Minibinder variants against a Brevundimonas DUF6950 domain-containing protein

The binder covered a surface of the Brevundimonas DUF6950 domain-containing protein built around its N-terminal helix. That helix ran from a mostly nonpolar end to a more polar one, with a strand phenylalanine beyond it and charged residues alongside. All structures and outcomes described here came from computation, and none was measured.

Target sequence: MHPMLKRAAATQACMDRFAFKPVEPGVRDCRDLGAHNLHHMGRSAKLLNGWKGKTWASALRYIRKQGCTDLPALIDKMGLERIPPAAALPGDLIGLPTESEGFGCSLAVALDNGRALALNPATGLIEPVTPKAFVAAWRV

Starting sequence of the 68-residue minibinder: MNFTFDQNQERIDYSISILEYFKKYGVDVSDIIKESKEAAENATTVEQAEEISEKLDKIIKKILKEYE

Predicted structure:
């Protein structure tokens, strides 16, 4: 599949599964979102899928057990290259600011023109947002 | 699944953005984009917006399958 079509297919699959649905750890969360995107982009999500818990505390313990201080470090360990957030293409990973202590970012999937499929903390839903700030971005 | 009017308008905006992305790569979707923008602007009920959104989802998936 042409790389452009693969990126469109990945964002469509993420929208189909996650758009406007509530976040719940271990059931439907940003790790699942990122892993689903990586799967459709043809990349390994093994390191993300290694967490099997159902609480945010267990997710943090898993990240630390991998030798990582936070979620951005875990994404780096997966071997994905950091890019400027402005250079993100559909299907790239985005780290957004978060109030959740210890995670370092909220993981999102880039859509287009500065939008991302992400947890909206005002609604508790995963949905398209236009971020005001970025922690990191990674080329998928 | 049941989406609100505003959620369906966001789904339509996303779908149009994907069609614009396809257009950049030579897929003939200009009429679909134009018709969908007009339909979304004229939609006033959740049912109308959901119909447009579901139609666009099907079109995108058909295009993705044809170029697989």
């Amino acid at each position: 599949m042409h790389p452009m079509l693969k990126r469109a297919a990945a964002t469509q699959a993420c929208m189909d599964r996650f758009a406007f649905k509530p976040v719940e750890p271990g059931v439907r969360d940003c790790r699942d979102l990122g892993a689903h995107n990586l799967h459709h982009m043809g990349r390994s999500a093994k390191l993300l899928n290694g967490w099997k818990g159902k609480t945010w505390a267990s997710a943090l313990r898993y990240i630390r057990k991998q030798g990582c201080t936070d979620l951005p470090a875990l994404i780096d360990k997966m071997g994905l290259e950091r890019i400027p957030p402005a250079a993100a293409l559909p299907g790239d990973l985005i780290g957004l600011p978060t109030e959740s202590e210890g995670f370092g970012c909220s993981l999102a999937v880039a859509l287009d023109n500065g939008r991302a499929l992400a947890l909206n903390p005002a609604t508790g839903l995963i949905e398209p947002v236009t971020p005001k700030a970025f922690v990191a971005a990674w080329r998928v | 699944m049941n989406f609100t009017f505003d959620q369906n308008q966001e789904r339509i905006d996303y779908s149009i953005s994907i069609l614009e992305y396809f257009k950049k790569y030579g897929v003939d979707v200009s009429d679909i984009i134009k018709e969908s923008k007009e339909a979304a602007e004229n939609a006033t009920t959740v049912e109308q917006a959901e119909e447009i959104s579901e139609k666009l989802d099907k079109i995108i998936k058909k295009i993705l399958k044809e170029y697989e």

Each variant was compared with the parent sequence, meaning the best design up to that point. Substitutions were carried forward only where stated. Residues belong to the binder unless marked as the target's.

D57S, in helix 3, scored about level with the parent sequence. Aspartate had hydrogen-bonded to target Q12 while lying near the like charge of target D16. Serine bonded to that aspartate instead, and S15 replaced Y14 as a partner of target Q12. Relief of repulsion may have been offset by the lost bonds.

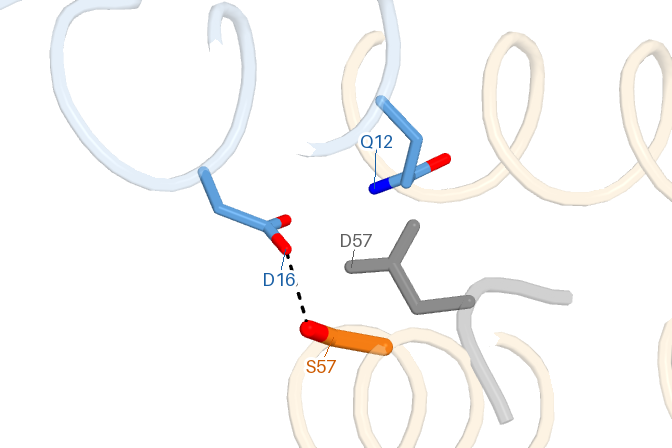
D57S near target Q12 and D16, with the old side chain gray, the new one orange and target residues blue. The close-ups each come from a single predicted structure, whose polar contacts are dashed; some don't hold up in repeat predictions, and the text doesn't count them.

F3M, in the N-terminal loop, scored far below the parent sequence. Both side chains lay against target F20, so a flexible methionine may have been a poor replacement for an aromatic ring. R11 gained a salt bridge to target D16, while L64 lost target L5.

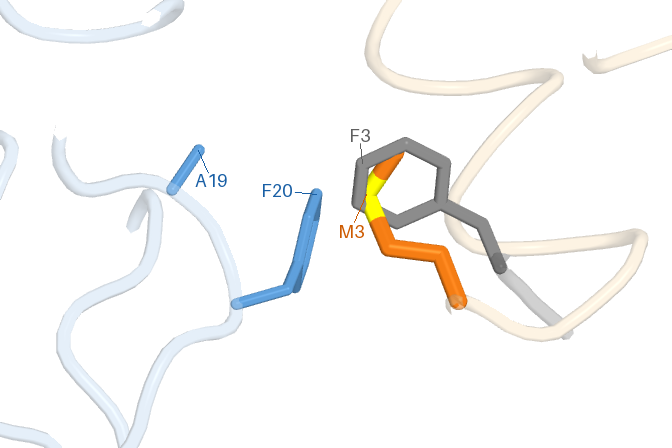
F3M beside target A19 and F20.

Pairing D13E in helix 1 with D57Q left the score about unchanged. Neither acid at position 13 held a steady target contact. Glutamine rested against target D16, and target Q12 again switched from Y14 to S15, suggesting a trade like that seen with serine.

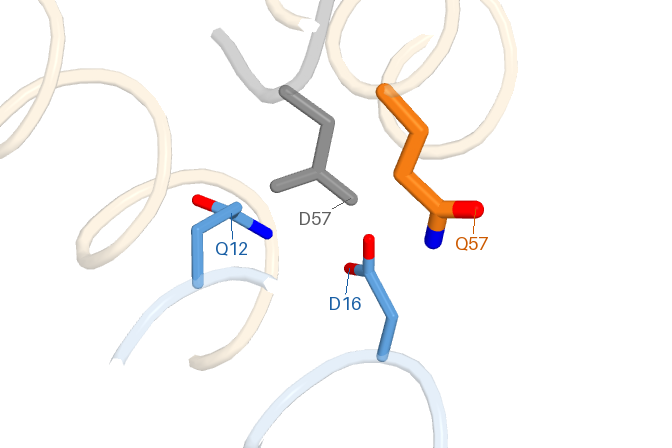
D57Q with target Q12 and D16.

The helix 1 variant R11V with S17R was far inferior by the score. Valine kept the contact with target F20, and the new arginine formed a salt bridge with target D112, which serine had only grazed. Y14, however, lost its hold on target Q12. Either substitution could have been responsible.

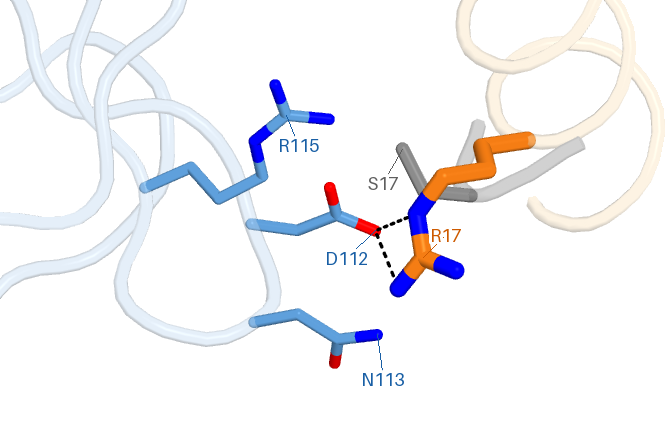
S17R near target D112, N113 and R115.

At the C-terminus, E68I scored far below the parent sequence. Isoleucine touched target M1 just as glutamate had, so the contacts did not explain the drop.

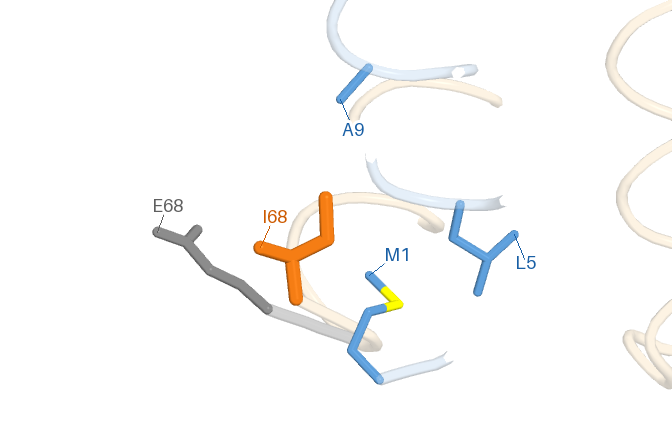
E68I with target M1, L5 and A9.

D13S was inferior to the parent sequence by the score. Neither residue engaged the target steadily, which suggested an indirect effect, perhaps from removing the charge. Elsewhere, I18 picked up target A8, while L64 lost target L5 and A8.

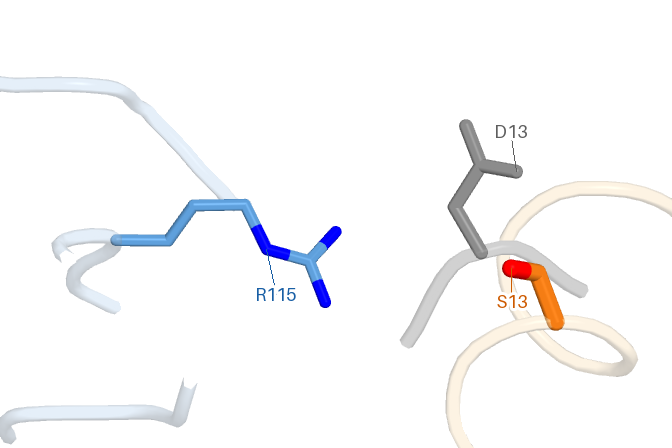
D13S and target R115.

L64M, in helix 3, fell far below the parent sequence in score. Leucine had covered target L5, A8 and A9, whereas methionine touched target M1 and A9, and Y14 lost a hydrogen bond to target Q12. Branched leucine probably fitted this nonpolar patch better.

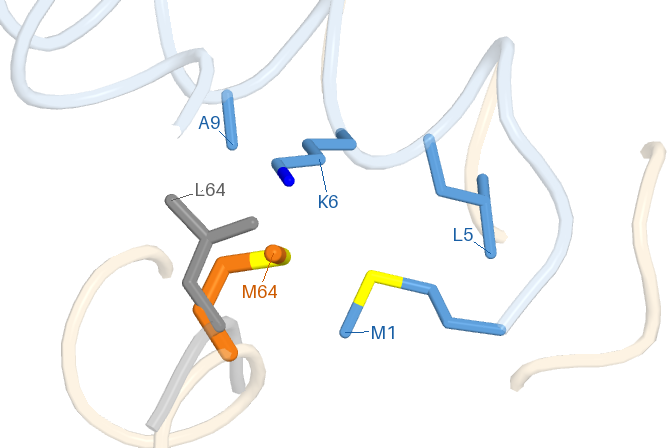
L64M near target M1, L5, K6 and A9, with the old binder laid onto the new pose.

Together, Y14H and Y21W in helix 1 scored below the parent sequence. Histidine kept tyrosine's contacts with target T11 and M15 but lost target Q12 and L111. Tryptophan reached target P90 and hydrogen-bonded to target D112, but positions 21, 22 and 64 all lost target A8. The two effects could not be separated.

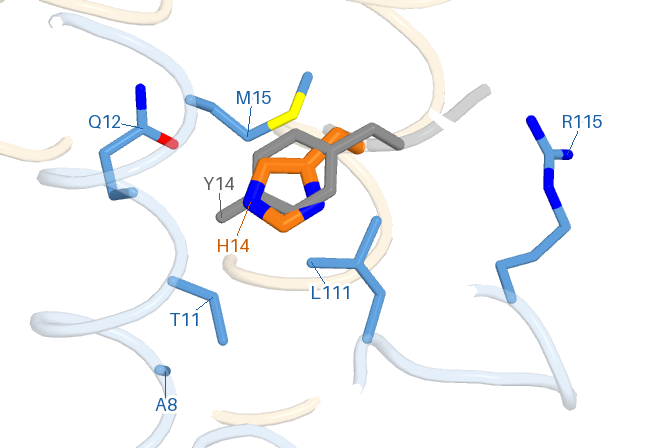
Y14H among target A8, T11, Q12, M15, L111 and R115.

By the score, F22R in helix 1 was far inferior to the parent sequence. Phenylalanine had sat against target M4, L5 and A8, and with arginine the binder could not be placed reliably. Burying a charge among those nonpolar side chains was a likely obstacle.

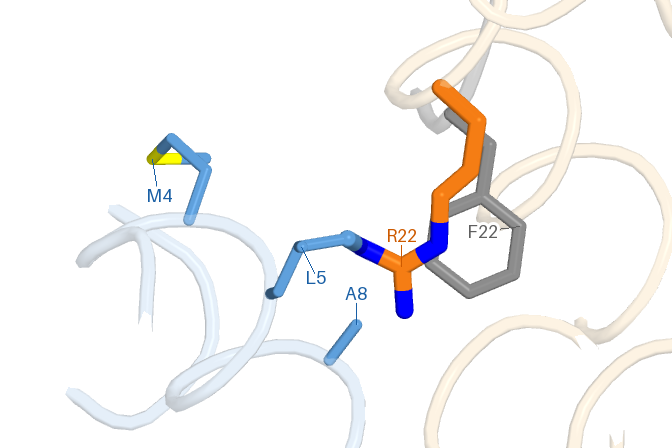
F22R with target M4, L5 and A8.

The variant carrying F3L and Y14T scored far below the parent sequence. Leucine still touched target F20, although R11 no longer did. Threonine kept only target M15 from tyrosine's contacts and added a hydrogen bond to target R115. With two aromatic rings removed at once, neither substitution could be singled out.

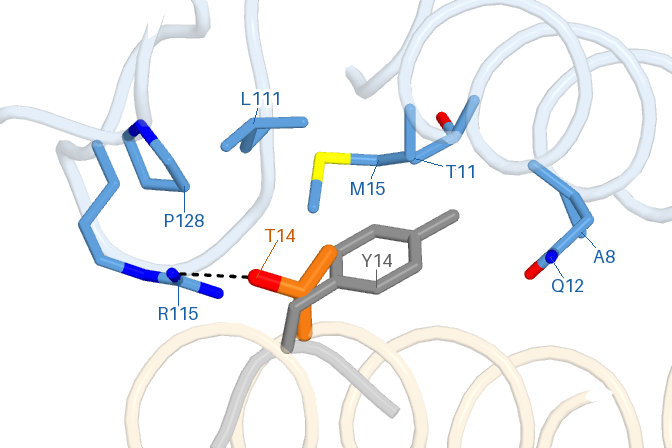
Y14T among target A8, T11, Q12, M15, L111, R115 and P128.

Y14V combined with D57S scored above the parent sequence, and both were carried forward. Valine kept only the contact with target M15, a suitable nonpolar partner, while serine hydrogen-bonded to target D16. Nearby, E10 reached target P128, D13 formed a salt bridge with target R115, and S15 bonded to target Q12. Since D57S alone had been neutral, valine appeared to supply the gain, at least alongside S57. A small nonpolar residue may have let helix 1 settle more favorably.

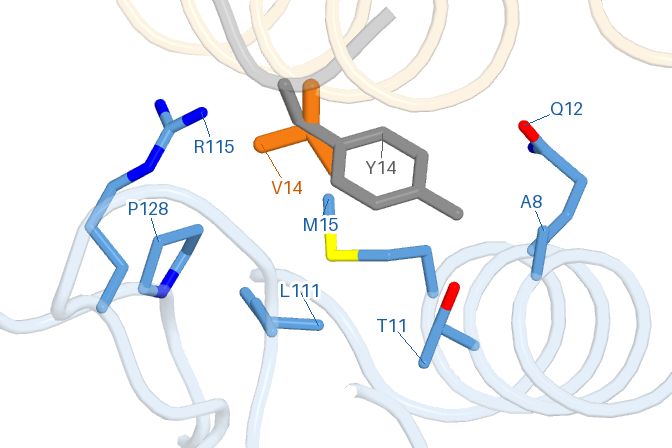
Y14V among target A8, T11, Q12, M15, L111, R115 and P128.

Y21M was superior by the score and joined the parent sequence. Methionine touched target M4, A8, P90 and D112, as tyrosine by then did. The unchanged partners left the gain unexplained, though a slimmer side chain may have fitted more easily.

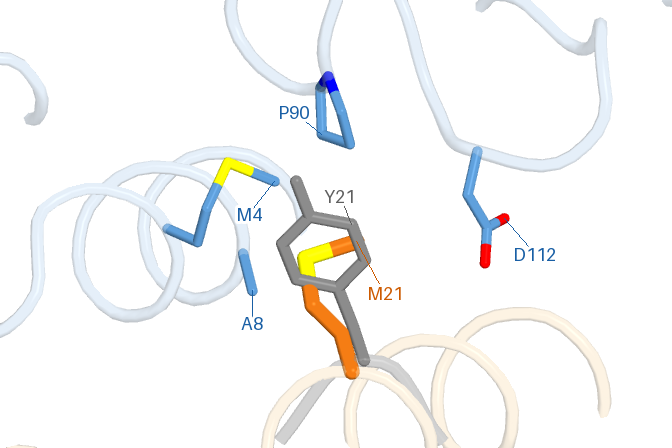
Y21M with target M4, A8, P90 and D112.

Q7W with E10Y, both in helix 1, scored below the parent sequence. Both positions stayed on target F20, with tryptophan adding target L125 and tyrosine adding target R115. F3 lost target F20, suggesting that the new rings crowded it out.

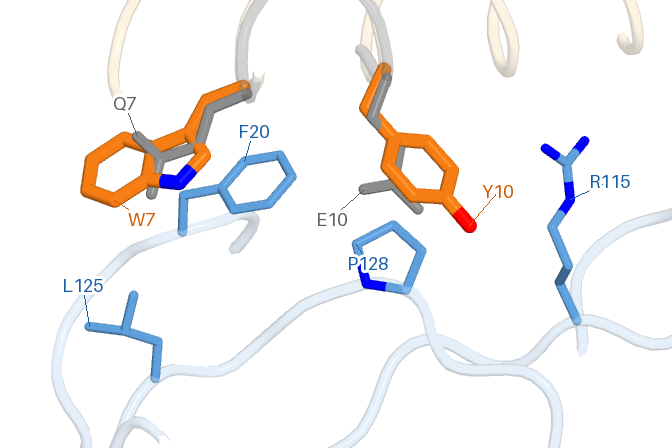
Q7W and E10Y near target F20, R115, L125 and P128.

The combination of F3I and Q7F was inferior by the score. The new phenylalanine kept glutamine's contact with target F20 and added target L125, but isoleucine at position 3 found no steady partner. A ring at position 7 apparently could not stand in for one at position 3.

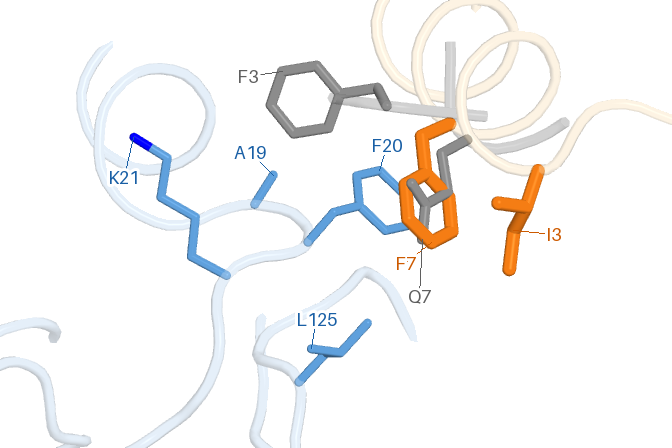
F3I and Q7F near target A19, F20, K21 and L125.

E10V with S57H scored about the same as the parent sequence. Valine retained target F20 and P128 while removing a like charge near target E127, and histidine preserved the hydrogen bond to target D16. Gains elsewhere, including I18 on target T11, may have balanced losses such as the bond from S15 to target Q12.

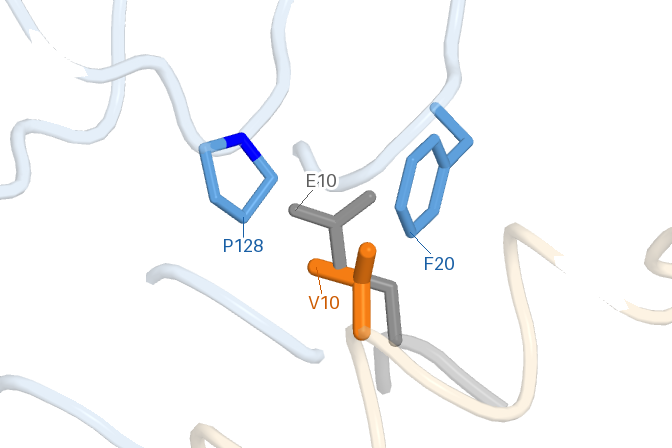
E10V beside target F20 and P128.

R11P in helix 1, together with Y67F in helix 3, scored far below the parent sequence. Arginine had touched target F20 and tyrosine target L5, but the variant gave no dependable model of the complex. Proline's tendency to break helices was a plausible cause, although it was not tested alone.

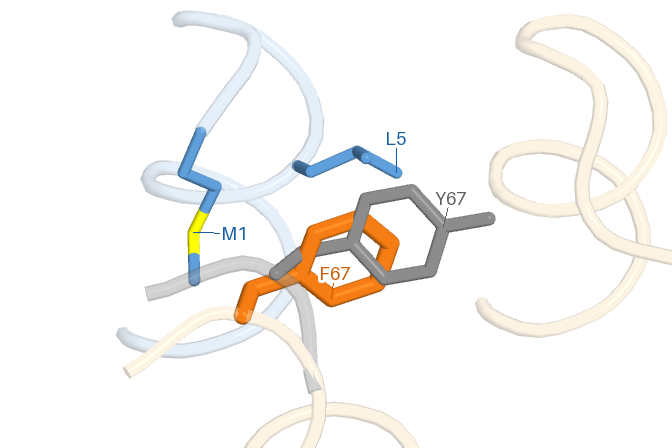
Y67F with target M1 and L5.

S15K in helix 1 and I59A in helix 3 gave a variant far inferior by the score. Lysine lost serine's hydrogen bond to target Q12, and both S57 and K61 lost their bonds to target D16. The long side chain may have disrupted this polar cluster. Position 59 had no steady target contact either way, though alanine could have affected the binder's own packing.

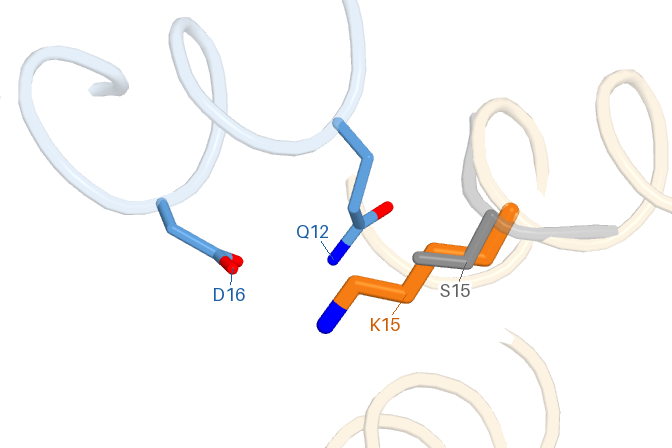
S15K near target Q12 and D16.

D13E with M21I scored above the parent sequence, and both substitutions were kept. Glutamate maintained the salt bridge to target R115, while isoleucine retained target M4, A8 and D112 but gave up target P90. Glutamate's greater helix preference or isoleucine's compact shape might have helped, but the contacts did not settle which.

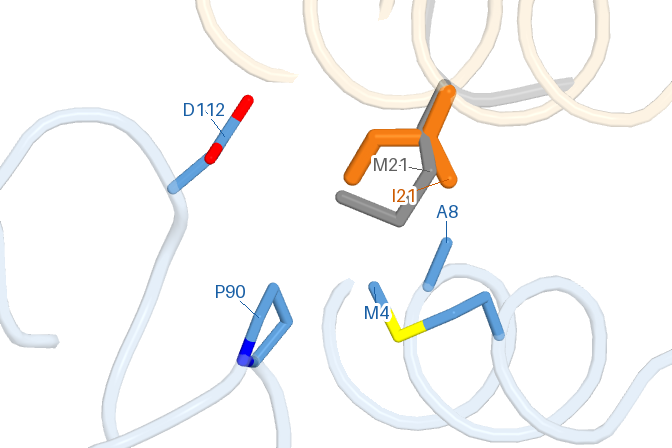
M21I with target M4, A8, P90 and D112.

S15N scored far below the parent sequence. Asparagine only brushed target Q12, to which serine had hydrogen-bonded. E10 also lost target P128, S57 its bond to target D16, and Y67 its contact with target M1. As with lysine, the site seemed to leave little room for anything larger than serine.

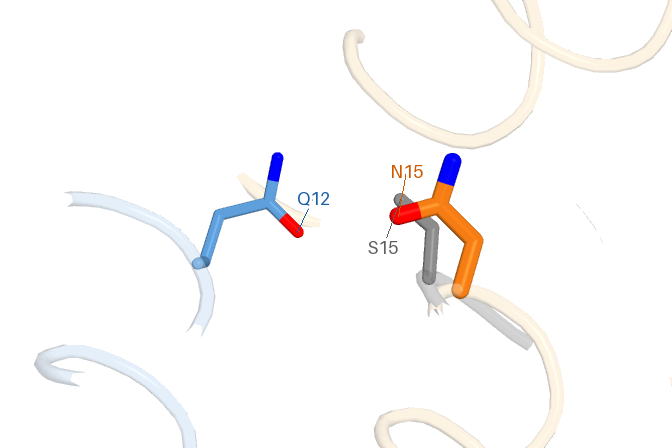
S15N beside target Q12.

The best design overall carried D13E, Y14V, Y21I and D57S. It scored far above the starting sequence, and its interface was predicted with confidence.

Final sequence: MNFTFDQNQERIEVSISILEIFKKYGVDVSDIIKESKEAAENATTVEQAEEISEKLSKIIKKILKEYE

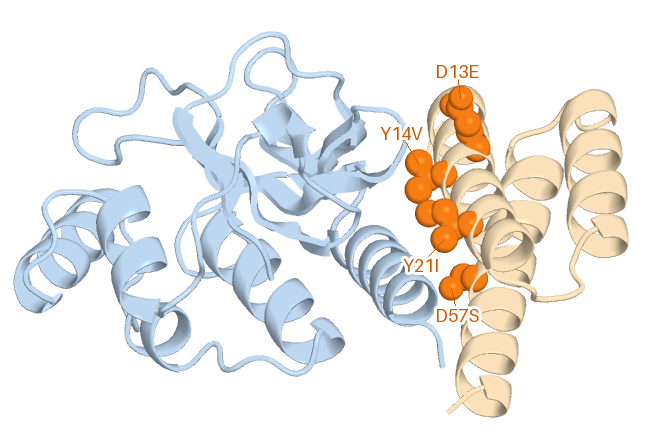
The final complex, with the target pale blue, the binder pale orange and side chains that differ from the start as orange spheres.

The predictions favored a binder that covered the nonpolar end of the target helix, around target M4, L5, A8 and A9, with I18, I21, F22, Y25, L64 and Y67. Farther along, they favored a small nonpolar residue at position 14 against target M15, serine at 15 bonding to target Q12, and an acid at 13 facing target R115. Target D16 was met by K61 and a hydrogen-bond donor at 57, and target F20 by an aromatic F3 supported by positions 7, 10 and 11. Positions 10 and 57 tolerated some variety. The predictions argued against a positive charge at 22, larger residues at 15, methionine at 3 or 64, and isoleucine at 68, and, on the weaker evidence of paired substitutions, against bulky rings at 7 and proline within helix 1.